The target is B9 domain-containing protein 2 from neognath birds, a protein associated with the base of the cilium. The site considered here combines the face of a β-sheet with a nearby helical stretch, and the binder is a helical miniprotein of 64 residues.

Target sequence: MAELHLIGQIESGCGFSERRLFCKWGLHAGAGWTLLAGAGAGQTHLDEPQAGEAAQWGHPLDLHLGTRGLQGWPRLLLEVWHVDTWGRRGLAGYGVCAVPSAPGCHRVTVVTWRPRGTRRQRLLGPGGPELRDPLGTATAATERFRLRTESAGTVRLRLGVVARHMARYGVAL

Starting binder: DLDEFEDYVQTPEYLEAFKEAGPKALELFIEFLKAKGYSEEEAFELALYYSAVAKQALAEYEAQ

The predicted pose of the binder on its target:
């Protein structure tokens, strides 16, 4: 069995239009992967930074995975949520980060996005071209499937990767 | 057909099932899309999108 340790943190969120933010996270991996230690999902605390400053979470990640193959390589799914003055939660951004395959310390910036949705188009009326992705930051899948997204803020992670016994699967580690 | 599915995942009947499925919902989206003939990577990317749409709609639904 090959093993992968992911040790790091969900450090901060920047560039969101909302201030009171937390980040939910989940591990997604193929069926051949087993979580040997750690939680497969979690949530940062709510942070309310000063105006113009990034939300600072410093949320630890400590995961130990086992696998019998490289299919379904682990990914971190990130959901940035905001809380309004009435305590209502809204999705501020959604993102994905593949666990780096190289061992060592990685600083990763994940660009998040959120759906624009048909309902927003109806609220703006016919010919609401402002619903298109104004920065052209859409992924290849977004363009191919004509998904309605808009770019949101970014999430910064620090990810330490330790791998064992991966060479038997053709990974040069 | 994808536009119709986007609308469906925002309906109250779907959102109740989505809430109940919890963390398994993404995998169910993926398997459904693979059964429709999408590749593994295509199904994953579409499932991420529909999961985000459903989560956004669920938050709005529960705020009422």
């Amino acid at each position: 069995m090959a093993e992968l340790h992911l040790i790091g943190q969900i450090e901060s969120g920047c560039g969101f239009s909302e201030r009171r933010l937390f980040c939910k996270w989940g591990l997604h991996a193929g069926a051949g992967w087993t979580l040997l230690a750690g939680a497969g999902a979690g949530q940062t605390h709510l942070d309310e930074p000063q105006a113009g400053e990034a939300a600072q979470w410093g949320h630890p990640l400590d995961l130990h995975l086992g696998t019998r193959g490289l299919q379904g390589w682990p990914r971190l799914l990130l959901e940035v949520w905001h809380v309004d003055t009435w305590g209502r939660r809204g999705l501020a951004g959604y993102g994905v980060c593949a666990v780096p395959s190289a061992p060592g310390c990685h600083r990763v910036t994940v660009v998040t996005w959120r759906p624009r949705g048909t309902r927003r188009q109806r609220l703006l009326g016919p010919g609401g071209p402002e619903l298109r992705d104004p920065l052209g930051t859409a992924t290849a899948a977004t363009e191919r499937f004509r998904l309605r997204t808009e770019s949101a803020g970014t999430v910064r992670l620090r990810l330490g990767v330790v791998a064992r016994h991966m060479a038997r699967y053709g990974v040069a580690l | 057909d994808l536009d119709e599915f986007e609308d469906y995942v925002q309906t109250p009947e779907y959102l109740e099932a989505f809430k109940e499925a919890g963390p398994k919902a993404l995998e169910l989206f993926i398997e459904f899309l693979k059964a429709k003939g999408y590749s593994e990577e295509e199904a994953f990317e579409l499932a991420l999108y529909y999961s985000a749409v459903a989560k956004q709609a669920l938050a709005e639904y529960e705020a009422q």

All structures and outcomes here are computed, so every statement about binding is a prediction from a model, untested by experiment.

The binder meets the target mainly through helix 4. Its F44, L48, A52 and K55 lie along the target's sheet, which includes L77, E79, Y94 and V96, while its E42 and L46 face the target's F145. Swaps always refer to the binder, and each candidate is built on the running best, initially the starting design.

## Candidate 1

The L2I+E42W+Y49L+A63W variant is predicted to bind far more weakly than the running best. The binder shifts, and its I2 loses the contact L2 made with the target's F145. Binder W42 trades the target's R144 and F145 for A141 and T142, while W63 still meets R88. The smaller L49 keeps the target's W113 and gains F145 and R148, but gives up P115, L147 and T149. A salt bridge from binder E41 to target R75 also disappears. No single swap can be blamed.

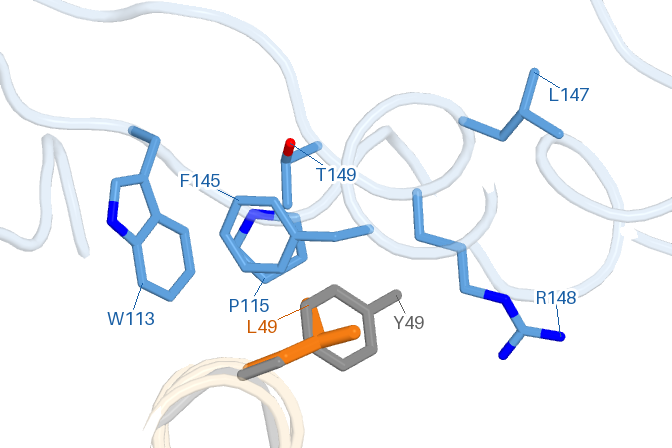
Y49L near target W113, P115, F145 and L147, with the old side chain gray, the new one orange and target residues blue. Each close-up shows one of several predicted models, with close polar atoms joined by dashes; some don't hold up in repeat predictions, and the text doesn't count them.

## Candidate 2

Put simply, L48H is expected to make this binder stick much less tightly. Binder L48 sits in helix 4 against the target's L77, Y94 and V96, and with histidine the model finds no reliable binding arrangement. A polar ring probably suits this hydrophobic patch poorly.

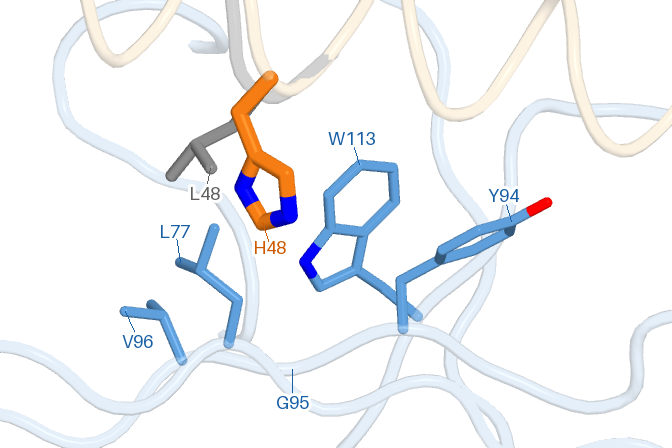
L48H beside target L77, Y94 and V96.

## Candidate 3

The modelled grip of Y38W+F44Y loosens sharply. The binder's loop residue Y38 had touched target F145, and its F44 had rested on H28, R75 and V96. Both swaps add bulk and may crowd these surfaces, but the variant's placement is too uncertain to tell.

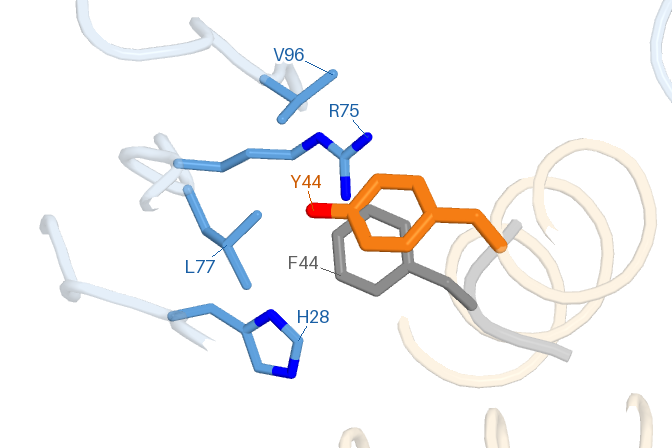
F44Y among target H28, R75, L77 and V96.

## Candidate 4

Predicted affinity following L46K+Q56N falls steeply, and no convincing complex forms. Lysine puts a charge where binder L46 met the target's nonpolar F145 and L147, while asparagine shortens the side chain that reached target L91. Either could be costly.

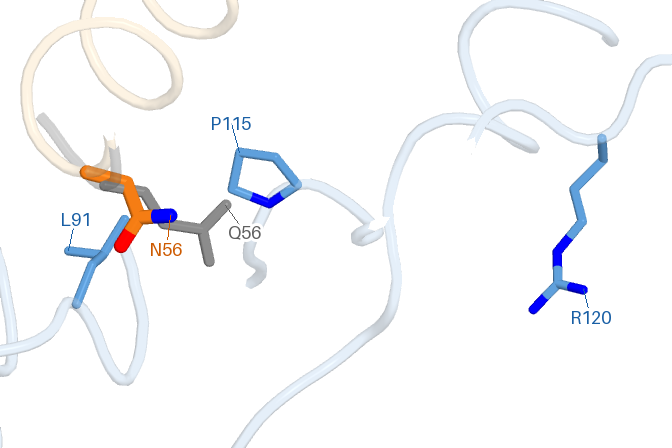
Q56N near target L91, P115 and R120.

## Candidate 5

For L48E, computed binding is far weaker than that of the running best. The model again cannot place the binder with confidence. Burying a carboxylate against the target's L77, Y94 and V96 would strip it of water with little compensation, which supports the inference that position 48 needs a nonpolar side chain.

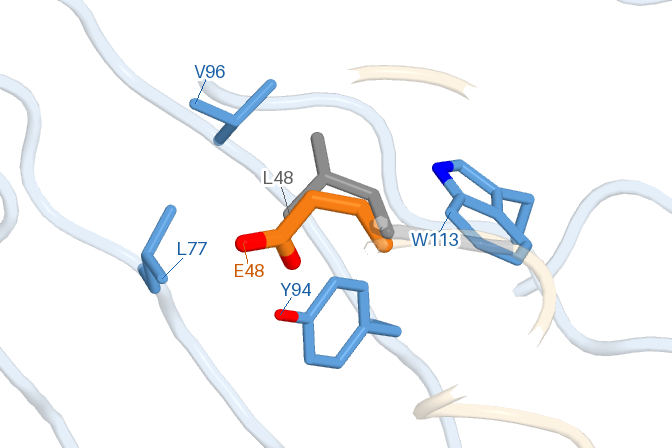
L48E, laid onto the earlier design's pose, beside target L77, Y94 and V96.

## Candidate 6

The L46Y+A59V variant is predicted to bind less strongly. Binder V59 touches target W81 as alanine did. Y46 keeps target F145 but loses L147, and the binder's L2, Y38 and E42 all leave F145. The larger ring may disturb the packing around it, although neither swap is tested alone.

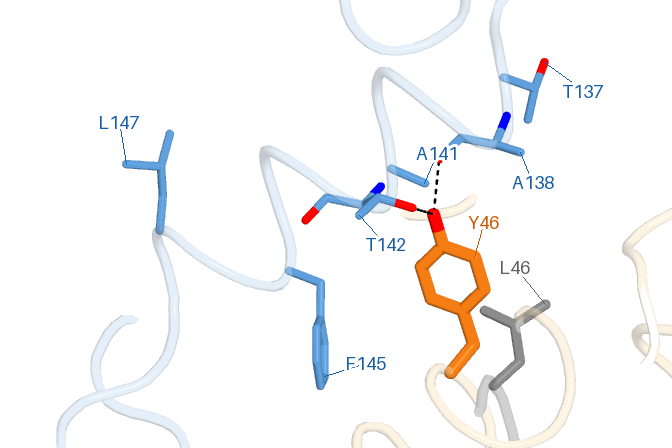
L46Y near target A141, T142, F145 and L147.

## Candidate 7

Q10D+E42F+F44L+K55V is predicted to make the binder stick far less tightly, and the model gives no dependable complex. Binder Q10 only grazed target R119, but E42 lay against R144 and F145, F44 covered part of the sheet, and K55 formed a salt bridge with E79. Valine cannot make that bridge, though the loss may come from the other swaps.

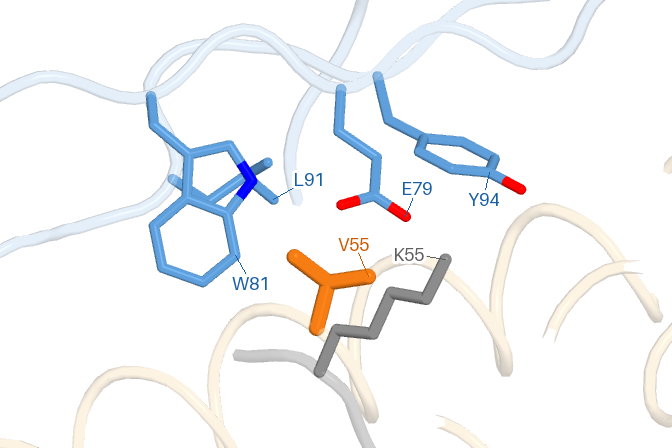
K55V near target E79, W81, L91 and Y94.

## Candidate 8

With E6Y+I30E+E45H+A59V, the modelled grip loosens. Binder Y6 reaches target R122, and E30 hydrogen-bonds to target H28, but binder E27 loses its own bond to that histidine. H45 gives up the salt bridge E45 made with target R144 and bonds to the backbone of L135. V59 only brushes the target's W81 and R89. The new contacts apparently fail to repay those lost.

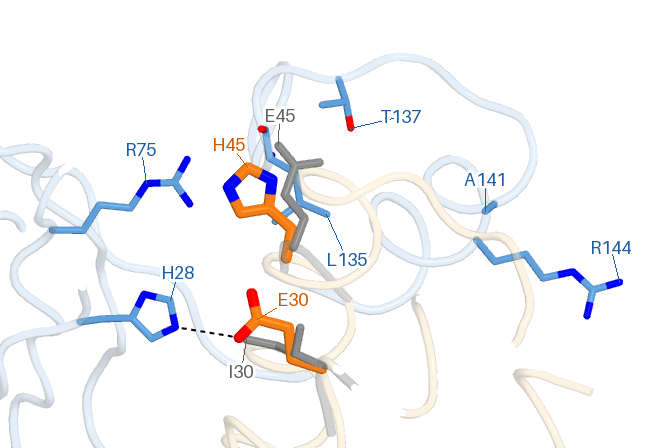
E45H and I30E, with target H28, R75, L135 and R144.

## Candidate 9

Computed affinity after L26I+Y38F+L46Y+Q56E drops greatly. Binder I26 settles on target L77, and E56 adds contact with P115 and a hydrogen bond to T118. However, F38 and Y46 both lose target F145, as do the binder's L2 and E42. As in candidate 6, tyrosine at 46 accompanies a retreat from F145, a plausible source of the loss.

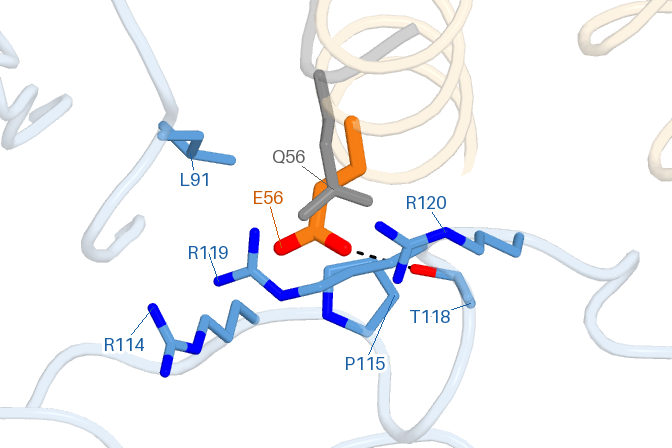
Q56E near target L91, P115 and T118.

## Candidate 10

Predicted binding of E6R+L48R is much weaker than that of the running best, with no trustworthy placement. Binder E6 had no lasting target contact, whereas arginine at 48 brings a long, charged chain to the hydrophobic patch. The earlier single swaps make L48R the likelier cause.

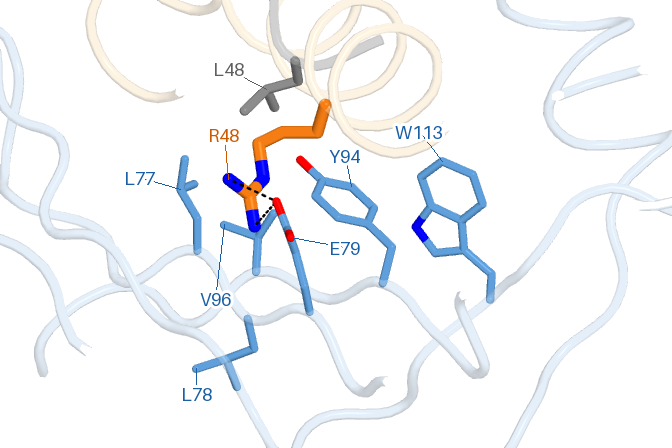
L48R beside target L77, E79, Y94 and V96.

## Candidate 11

The E6G+L46Y+L48Y+K55L variant is expected to bind far less strongly, and its position on the target is unresolved. Glycine may weaken binder helix 1, tyrosines replace both leucines that served the hydrophobic patches, and L55 cannot pair with target E79. Their effects cannot be separated.

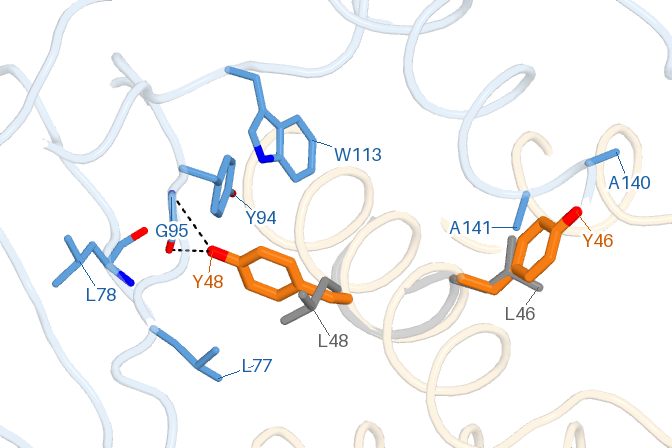
L48Y and L46Y, with target L77, Y94, W113 and A141.

## Candidate 12

E6D+Y50F is expected to make the binder stick more tightly. In binder helix 1, D6 forms salt bridges with the target's R122 and R148, where E6 had no steady partner. Position 50, in helix 4, makes no lasting contact before or after losing its hydroxyl. The new charge pairing is a plausible explanation, but Y50F may also contribute. Both swaps enter the running best.

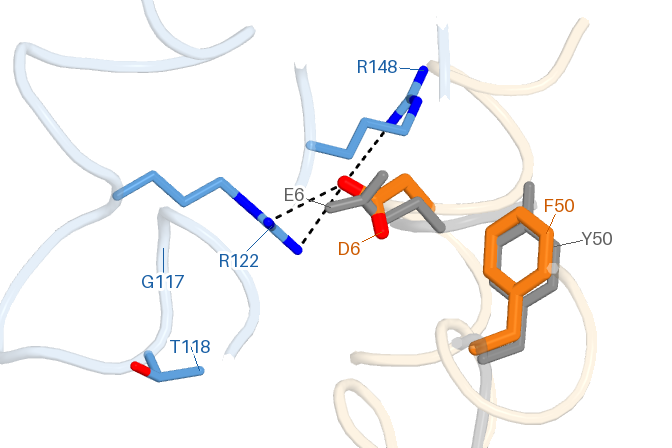
E6D and Y50F, with target T118, R122 and R148.

## Candidate 13

The modelled grip of L2N+F44S+Q56I+E60Q loosens severely, leaving no reliable complex. Binder L2 only skimmed the target, E60 had no steady contact, and Q56 touched target L91. Serine at 44 removes a ring spanning the target's H28, R75, L77 and V96, making it the leading suspect.

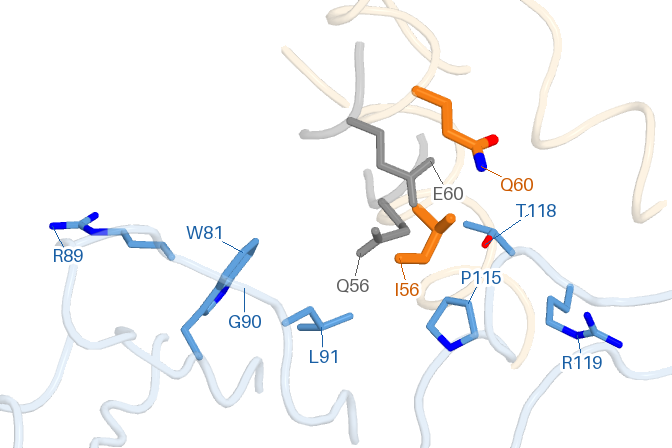
Q56I and E60Q near target W81, L91 and P115.

## Candidate 14

Predicted affinity following L28G increases. This position in binder helix 3 has no steady target contact with either residue, so the effect appears indirect. The binder shifts: its D3 pairs with target R144, D6 meets F145 and E42 meets T142, while Y49 leaves P115. Removing the side chain may let the helices settle differently, though the contacts do not establish why. L28G is carried forward.

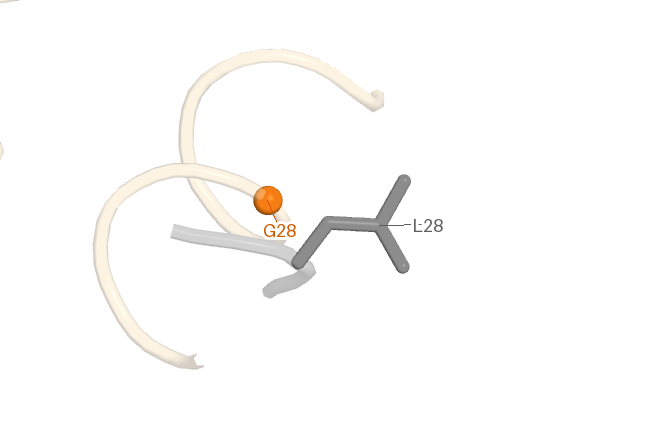
Binder swap L28G, with no target residue close enough to be drawn.

## Candidate 15

Computed binding of D6E+A35S is on par with that of the running best. Binder E6 keeps the salt bridge to target R148 but loses contact with F145, and position 35 in helix 3 remains without a target partner. Either acid seems acceptable at position 6 in this setting. The running best is unchanged.

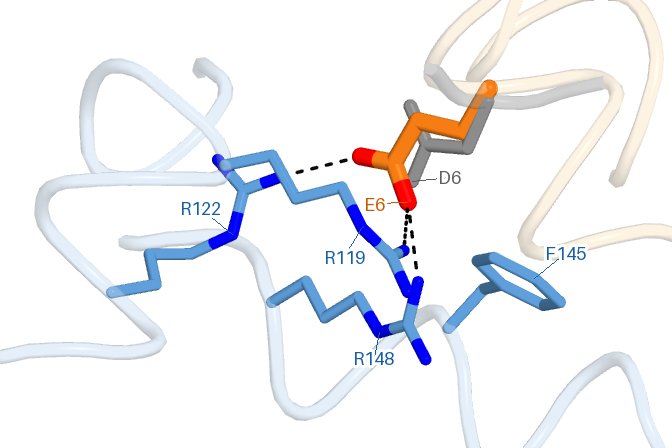
D6E near target R122, F145 and R148.

## Candidate 16

The D6E+A17K+S51R+K55S variant is predicted to bind more strongly. Binder S51 only grazed target Y94, but R51 forms a salt bridge with E79, taking over from K55 one helical turn away. S55 still touches target W81, E6 still pairs with R148, and K17 in helix 2 makes no steady contact. Binder Y49 also regains target P115, and Q56 bonds to the backbone of L91. The relocated bridge may explain the gain, although no variant isolates it. All four swaps are kept.

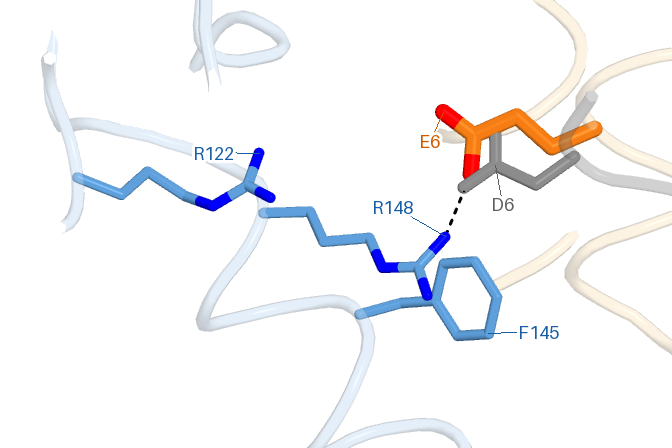
D6E beside target R122, F145 and R148.

## The final design

Candidate 16 is the overall best, with a confidently modelled interface and far stronger predicted binding than the start. Because position 6 returns to glutamate, its net change is A17K+L28G+Y50F+S51R+K55S.

Final binder: DLDEFEDYVQTPEYLEKFKEAGPKALEGFIEFLKAKGYSEEEAFELALYFRAVASQALAEYEAQ

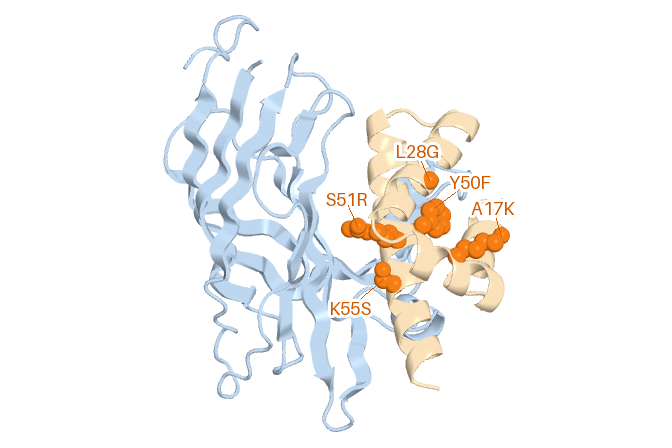
The final complex, with the target pale blue, the binder pale orange and side chains that differ from the start shown as orange spheres.

The predictions favor a binder whose helix 4 presents a nonpolar face to this target. The clearest preference is for leucine at binder position 48, against the target's L77, Y94 and V96. Evidence from combined swaps also supports keeping F44 on the sheet and L46 by target F145, which the binder's Y49 and F50 also touch in the final model.

Around this core, the favored design uses complementary charges: an acid at binder position 6 for target R148, E41 for R75, E45 for R146, and a positive side chain for E79, supplied by R51 with a small serine at 55. Glycine at binder position 28 is favored too, apparently indirectly. The predictions argue against polar or charged residues at 48 and, less conclusively, against replacing F44 or putting lysine or tyrosine at 46.